Engineer: The target is the phage gp6-like head-tail connector protein from Endozoicomonas montiporae: MQFLTLDQIKQQLRIELDNTDEDSYLELIGSAAESAVESYLNRSLYADEVPDDDSTGLVIKNHIQMAMLLIVTDFHENRCDTAEQTERTVPPLAERLLSAHRIINL
The starting antibody Fv is: VH: QVQLQQSGAELVRPGASVTLSCKASGYDESPEGIHWVKQTPVHGLEWIGTILLDEDPSAYNQKFKGKAILTAGKSSSTAYMELRSLTSEDSAVYYCTGIDEQYGYWGQGTLVTVSA VL: DVVMTQTPLSLPVSLGDQASISCRSSQSRPVKFGRNRQHWYLQKPGQSPNLLIYKASNRASGVPDRFSGSGSGTDFTLKISRVEAEDLGVYFCSQNLKGHTTFGGGTKLEIK

This is the structural model for those sequences.
């Protein structure tokens, strides 16, 4: 995971921070949520600054992190192990947080 | 439905600047991003950049960074493109376009002619 | 940068003929979503480009069913099953990746 922490995910899911039973699974769905947001935005995300050679990159913001956590919640509730890691539909609230930054280009 | 109305043709001298406008109508309240495209016989269609009207800074094709400056007036639902330091290479038809996933909305185009 | 290579550059036809236009992206294997990022446009004489096919194979609103798009990855095709006079003009493919759009060079569909 590049932007989320396990503590943030556990707080979102109401899992005690010292409960490590699902850590590997939470890292998996956290990484999947980060990738889903980049796919939806059609942009690469960065923690600090956009590289000079990325003309469409975006520095992550708090509401983008919140959208990632909403997607983690969706993945956790729907414990589907099928390879649906494509441009799937994001939850409506996550979409509302992301849509202003989405580049739907030609 | 959405309609994009562009400003009229421009005849300008080398070294000058020009600002083109693109007014959106038919949106309920929050216009989506506006994309700008250059068309010439030699290079065909070239994407210049995109302005997202809510908050984000504009995204540019690297070829047009420094040449084109994209801005917007939220209250007027109008996008603007300034072309700087004009040369004959900037003579083209310029389109604005707004797109969602199944609808493409193109302005009528603005002819810019750069002539001594 | 992605280059979209469009063939042929000129396509003379008789009315009623079938027409086929090819578009190939230089972006090879990371195009997991290439089909979702590929579109076709028609520019009729004296008009702006208009969206014809989105996401490789979906007809835009008002586009007749004689138009069909196909392909994935790096190779995309537009077919017109029976050319009518209103179909004449220049066809452009596009692909967008990471918010950057590249257009093909265009194919002029004209009466032979």
């Amino acid at each position: 995971m590049q932007f989320l922490t396990l503590d943030q995910i556990k707080q979102q899911l109401r899992i005690e921070l010292d409960n490590t039973d699902e850590d590997s699974y939470l890292e998996l769905i956290g990484s999947a949520a980060e990738s889903a947001v980049e796919s939806y935005l059609n942009r690469s995300l960065y923690a600090d600054e956009v590289p000079d050679d990325d003309s469409t990159g975006l520095v992550i913001k708090n509401h983008i992190q919140m959208a990632m956590l909403l997607i983690v919640t969706d993945f956790h509730e729907n414990r589907c192990d099928t390879a649906e890691q494509t441009e799937r539909t994001v939850p409506p609230l996550a979409e509302r947080l992301l849509s202003a930054h989405r580049i739907i280009n030609l | 439905q959405v309609q994009l109305q562009q400003s009229g043709a421009e005849l300008v001298r080398p070294g000058a600047s020009v600002t083109l406008s693109c007014k959106a109508s038919g949106y309920d309240e929050s216009p989506e991003g506006i994309h700008w495209v250059k068309q010439t016989p030699v290079h065909g269609l070239e994407w210049i950049g995109t302005i997202l009207l809510d908050e984000d800074p504009s995204a540019y094709n690297q070829k047009f960074k420094g040449k084109a400056i994209l801005t917007a007036g939220k209250s007027s639902s109008t996008a603007y493109m300034e072309l700087r330091s004009l040369t004959s290479e900037d003579s083209a038809v310029y389109y604005c376009t707004g797109i969602d996933e199944q609808y493409g909305y193109w302005g009528q185009g603005t002819l810019v002619t750069v002539s001594a | 940068d992605v280059v979209m290579t469009q063939t042929p550059l000129s396509l003379p036809v008789s009315l009623g003929d079938q027409a086929s236009i090819s578009c190939r992206s230089s972006q090879s294997r990371p195009v997991k979503f290439g089909r979702n990022r590929q579109h076709w446009y028609l520019q009729k004489p004296g008009q702006s480009p208009n969206l014809l096919i989105y996401k490789a194979s979906n007809r835009a609103s008002g586009v007749p069913d004689r138009f069909s798009g196909s392909g994935s990855g790096t190779d995309f095709t537009l077919k017109i099953s029976r050319v009518e006079a209103e179909d004449l003009g220049v066809y452009f493919c596009s692909q967008n990746l990471k918010g950057h759009t590249t257009f093909g060079g265009g194919t002029k569909l004209e009466i032979k």
Where do they meet?

Analyst: Both antibody chains surround the target's last residues, I104 to L106, with further contacts around N42, T56, E87 and H101. All structures and binding outcomes here are computed, not measured. Numbering is sequential along each chain, and residues without a heavy-chain or light-chain label are the target's. Each variant is compared with the parent, the best design so far.

Engineer: Light-chain T101 rests against L106. Which way does T101->L shift affinity?

Analyst: Sharply downward, by prediction. No reliable pose emerges; leucine may be too large beside L106.

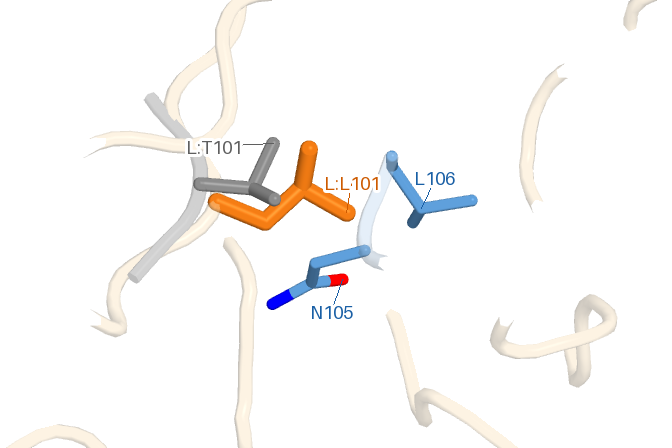
Light-chain T101->L on the parent's pose near N105 and L106, with the old side chain gray, the new orange and the target blue. In every panel, a dashed line is a polar contact in that particular model; the text goes by what most predictions agree on, which may be fewer bonds.

Engineer: Heavy-chain E29 has no stable target contact. Is E29->L worth synthesizing for tighter binding?

Analyst: Probably not; predicted binding is unchanged. Leucine finds no partner either, and contacts lost elsewhere, with H101 and R102, carry no evident cost.

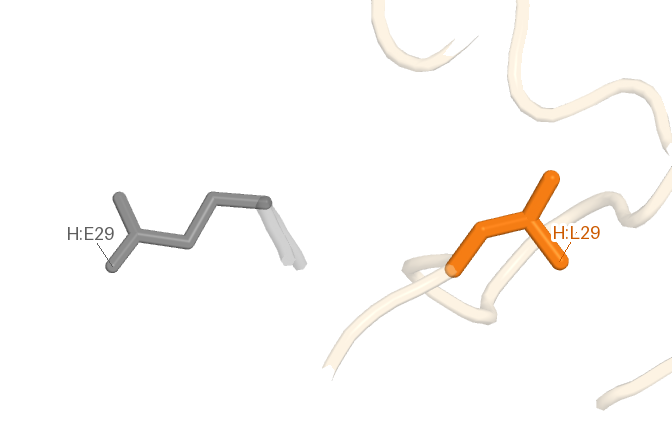
Heavy-chain E29->L, with no target residue nearby.

Engineer: Heavy-chain I99 lies against I104. Does I99->D leave binding intact?

Analyst: Yes, essentially untouched in the model. Aspartate keeps that contact and hydrogen-bonds to the I104 backbone, perhaps offsetting the cost of burying a charge.

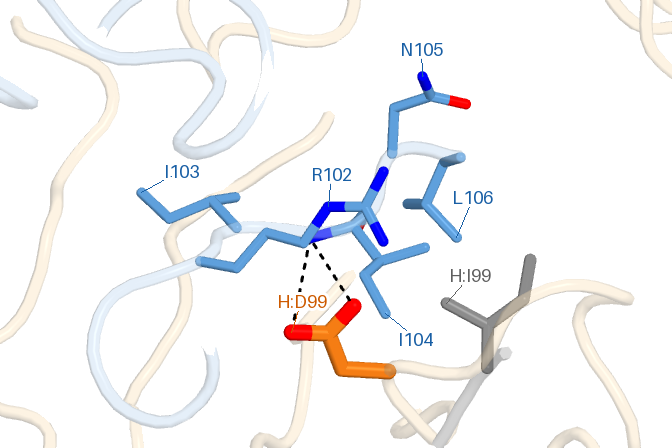
Heavy-chain I99->D beside target residues R102 to L106.

Engineer: Heavy-chain L52 contacts H101, light-chain L97 grazes N42, and light-chain T101 meets L106. Say we engineer heavy-chain L52->K + light-chain L97->V + light-chain T101->L. Gain, loss or no real change?

Analyst: A large predicted loss, with no dependable pose. Light-chain T101->L does similar damage alone, so it could suffice.

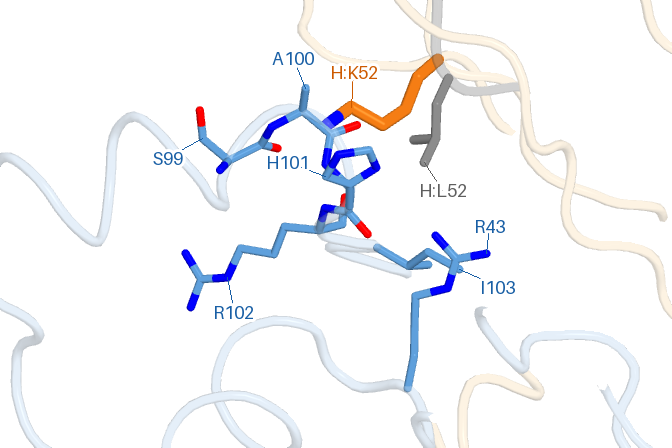
Heavy-chain L52->K on the parent's pose, near R43 and H101.

Engineer: Heavy-chain E55 skims H101, heavy-chain E101 salt-bridges R102, and light-chain N36 brushes E87. Does heavy-chain E55->H + heavy-chain E101->Y + light-chain N36->Q strengthen or weaken binding?

Analyst: It is predicted to weaken it, and the pose is uncertain. The salt bridge is a doubtful explanation, since heavy-chain E29->L loses it harmlessly.

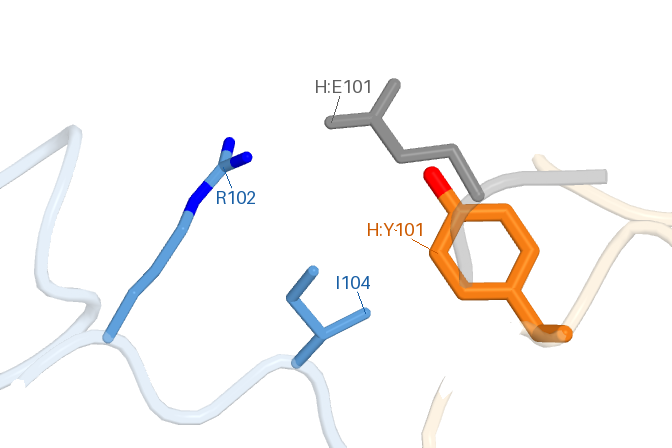
Heavy-chain E101->Y on the parent's pose, near R102 and I104.

Engineer: Light-chain S94 hydrogen-bonds to the L106 backbone. Where does S94->V send affinity?

Analyst: Predicted affinity drops steeply, and no convincing pose remains. Valine lacks the bonding hydroxyl and may crowd the target's terminus.

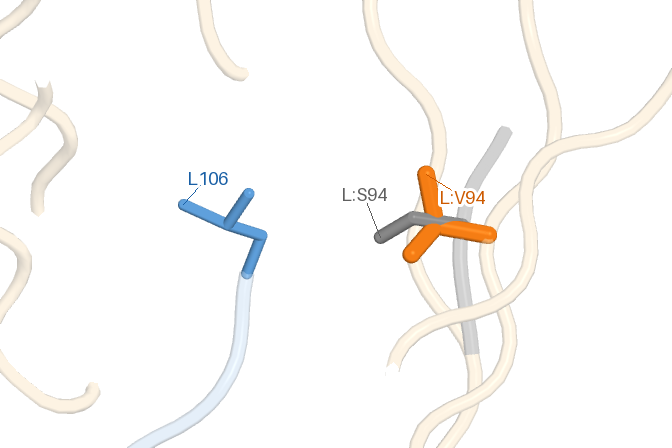
Light-chain S94->V beside L106.

Engineer: Heavy-chain L52 meets H101, heavy-chain D56 has no regular partner, and light-chain F33 lies against T86 and E87. Is heavy-chain L52->E + heavy-chain D56->T + light-chain F33->I worth making?

Analyst: No, it is expected to bind worse. The pose shifts: glutamate meets I104, threonine grazes A100, and isoleucine only skims S39 and E87. Heavy-chain H35 loses its bond to the I104 backbone, which may contribute.

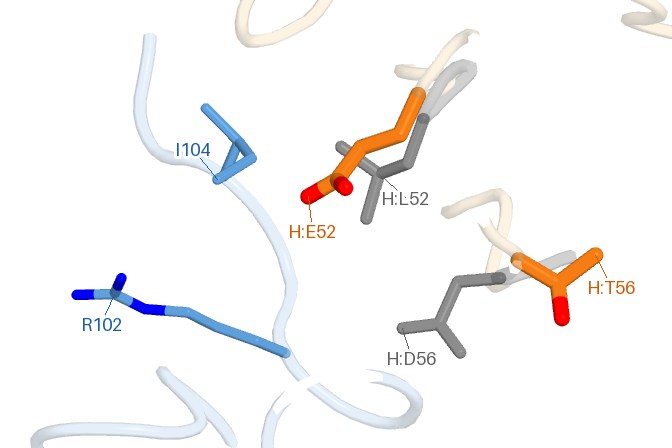
Heavy-chain L52->E + D56->T with target R102 and I104.

Engineer: Heavy-chain E55 skims H101, light-chain N96 bonds to N42 and contacts N105, and light-chain H100 brushes S55 and T56. Does binding survive heavy-chain E55->N + light-chain N96->Q + light-chain H100->T?

Analyst: Modelled binding is badly impaired, without a trustworthy pose. The longer glutamine might crowd N105, but its effect isn't isolated.

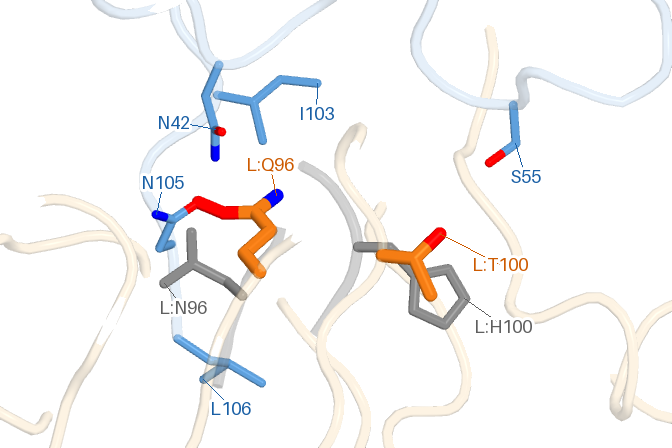
Light-chain N96->Q + H100->T near target N42, S55 and N105.

Engineer: Heavy-chain D56 lacks a lasting contact, light-chain F33 meets T86 and E87, and light-chain K98 touches R43 while its backbone bonds to N42 and T56. Gain, loss or neither for heavy-chain D56->N + light-chain F33->Y + light-chain K98->R?

Analyst: A large computed loss. These mutations are conservative, and with no settled pose, contacts cannot explain it.

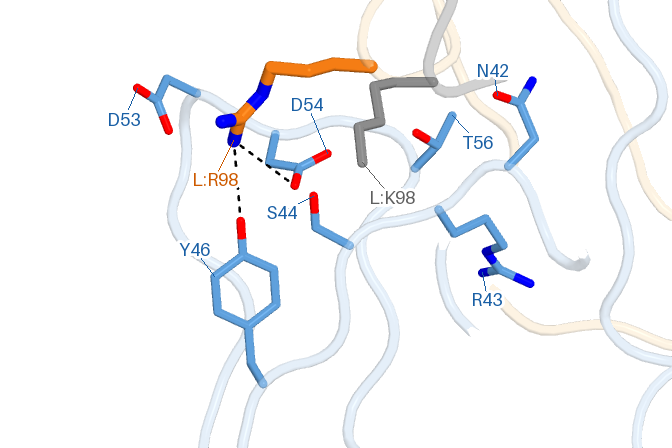
Light-chain K98->R near N42, R43 and T56.

Engineer: Heavy-chain I99 contacts I104, and light-chain F33 contacts T86 and E87. Light-chain R37 bonds to N42 and the S39 backbone and salt-bridges E87. Is heavy-chain I99->D + light-chain F33->N + light-chain R37->Y stronger or weaker?

Analyst: Predicted stronger, and it becomes the parent. Aspartate meets N105, asparagine hydrogen-bonds to S35, E38 and S39, and tyrosine lies against N42 and I104. The aspartate is neutral alone, which suggests the light-chain pair matters, perhaps by matching a polar helix surface and covering hydrophobic I104.

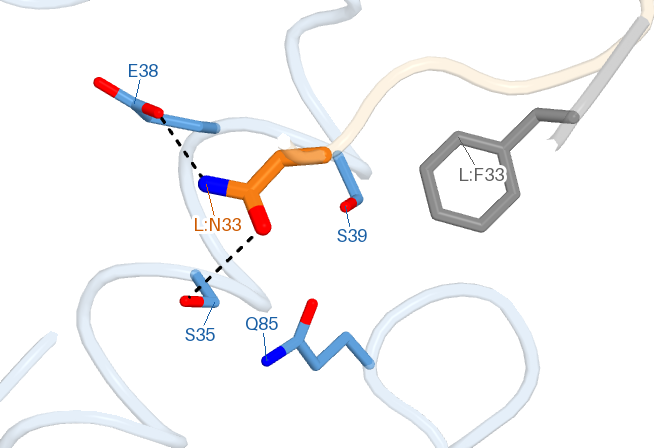
Light-chain F33->N with S35, E38 and S39.

Engineer: Light-chain N96 now bonds to N42 and the N105 backbone. Which way does N96->G move affinity?

Analyst: Upward in the prediction, so it is carried forward. Glycine only grazes N105, but heavy-chain H35 and heavy-chain Y60 regain bonds to I104 and S55, respectively. Removing the side chain may let the target's tail settle better.

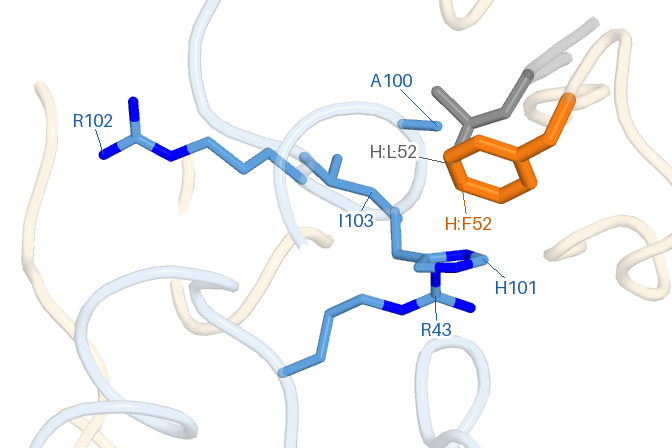
Heavy-chain L52->F near R43, H101 and I103.

Engineer: Step back to the parent just before that glycine mutation. There, heavy-chain L52 contacts H101 and I103, heavy-chain D100 brushes N105, and heavy-chain Y103 has no stable partner. Is heavy-chain L52->F + D100->T + Y103->G worth synthesizing?

Analyst: No, it is predicted to bind worse than that parent. Phenylalanine also reaches R43, threonine's backbone bonds to N105, and glycine skims N105. However, heavy-chain T97 loses L106, so the tail may sit less well. The light-chain N96->G design remains the parent from here.

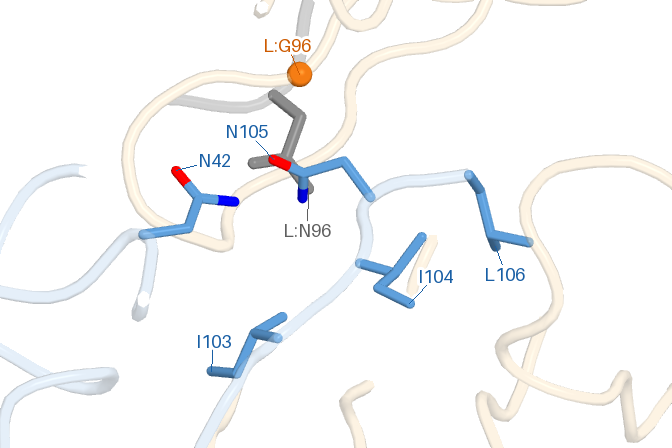
Light-chain N96->G near N42 and N105.

Engineer: Heavy-chain G33 and heavy-chain D100 lack stable contacts, and light-chain R35 sits near R102. Does heavy-chain G33->S + heavy-chain D100->T + light-chain R35->N leave binding intact?

Analyst: Yes, and predicted binding improves, making this the parent. Serine finds no partner, threonine brushes I104 to L106, and asparagine bonds to the S39 backbone. Relieving repulsion between the arginines is a plausible reason, though not isolated.

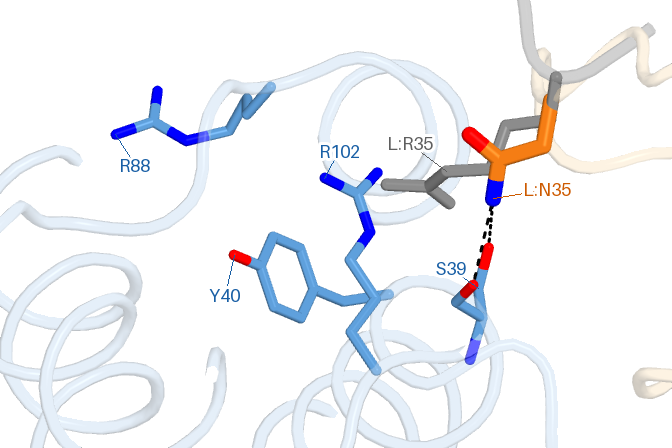
Light-chain R35->N with S39 and R102.

Engineer: Heavy-chain L52 touches H101, light-chain Y54 has no consistent contact, and the light-chain G99 backbone bonds to N42 and N105. Gain, loss or no change from heavy-chain L52->F + light-chain Y54->N + light-chain G99->F?

Analyst: A large predicted loss. The heavy-chain phenylalanine touches R43 and H101 to I103, while asparagine stays unengaged. The light-chain phenylalanine meets N42, R43 and T56 without glycine's backbone bonds, probably a poor trade.

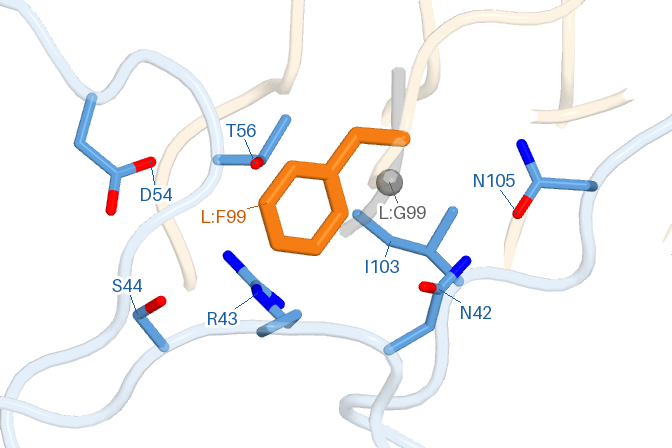
Light-chain G99->F near N42, R43 and T56.

Engineer: Heavy-chain D54 rests on A100. Does D54->V strengthen or weaken binding?

Analyst: Neither; predicted binding stays about the same. Valine keeps the A100 contact, so charge seems unnecessary there. Heavy-chain D56 loses its links to R43 and H101 without apparent penalty.

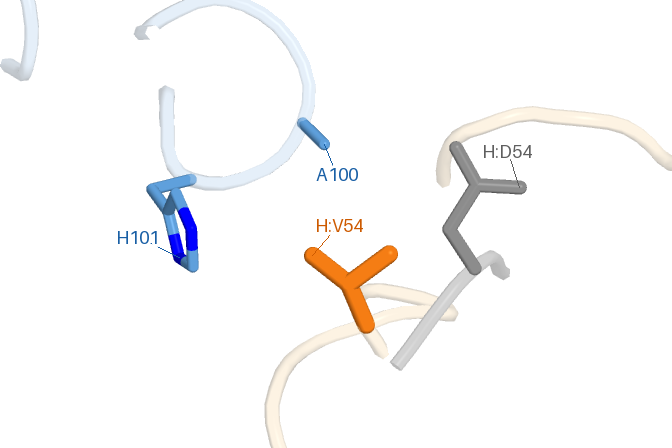
Heavy-chain D54->V beside A100 and H101.

Engineer: Light-chain Y54 makes no lasting contact. Which way does Y54->N alone shift affinity?

Analyst: Neither direction, by prediction, and asparagine stays off the target too. That points to one or both phenylalanines in the earlier triple variant.

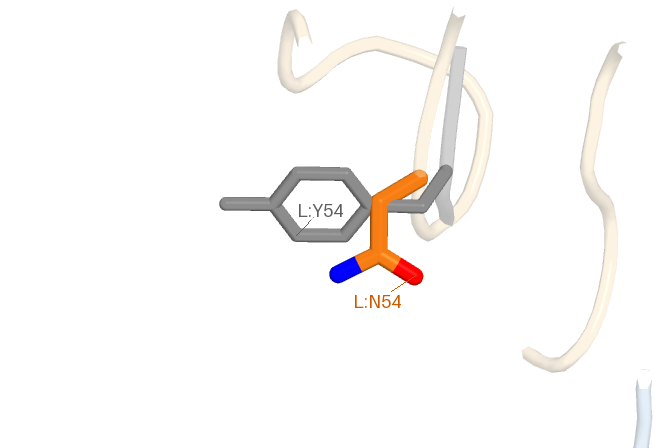
Light-chain Y54->N, with no target residue nearby.

Engineer: Which design is best overall?

Analyst: The one carrying heavy-chain G33->S + I99->D + D100->T and light-chain F33->N + R35->N + R37->Y + N96->G. Its predicted binding is far better than the start's, with moderate confidence in the interface: VH: QVQLQQSGAELVRPGASVTLSCKASGYDESPESIHWVKQTPVHGLEWIGTILLDEDPSAYNQKFKGKAILTAGKSSSTAYMELRSLTSEDSAVYYCTGDTEQYGYWGQGTLVTVSA VL: DVVMTQTPLSLPVSLGDQASISCRSSQSRPVKNGNNYQHWYLQKPGQSPNLLIYKASNRASGVPDRFSGSGSGTDFTLKISRVEAEDLGVYFCSQGLKGHTTFGGGTKLEIK

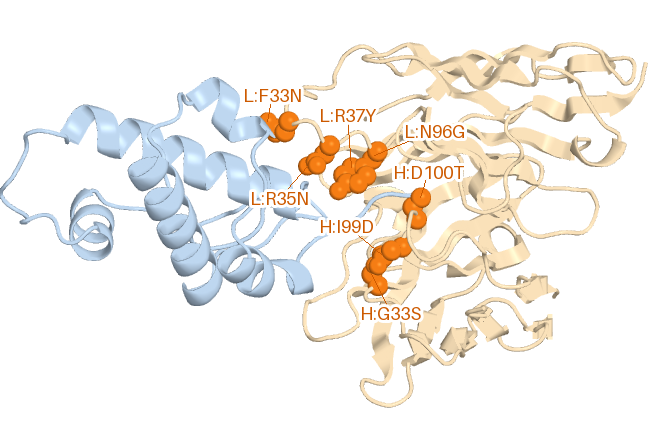
The final complex, with the target pale blue, the binder pale orange and mutated side chains as orange spheres.

Engineer: What does this target want from a binder?

Analyst: The predictions favor a snug pocket for L106, lined by heavy-chain H35 and T97 and light-chain H39, Y41 and F103, with small hydroxyl side chains at light-chain 94 and 101 bonding to its backbone. Near N42 and N105, they favor glycine at light-chain 96 and probably 99. As parts of combined changes, they favor neutral hydrogen-bonding residues at light-chain 33 and 35, facing S39, and an aromatic at light-chain 37 over I104. They argue against added bulk around the target's tail and, more tentatively, against positive charge near R102 or replacing heavy-chain L52.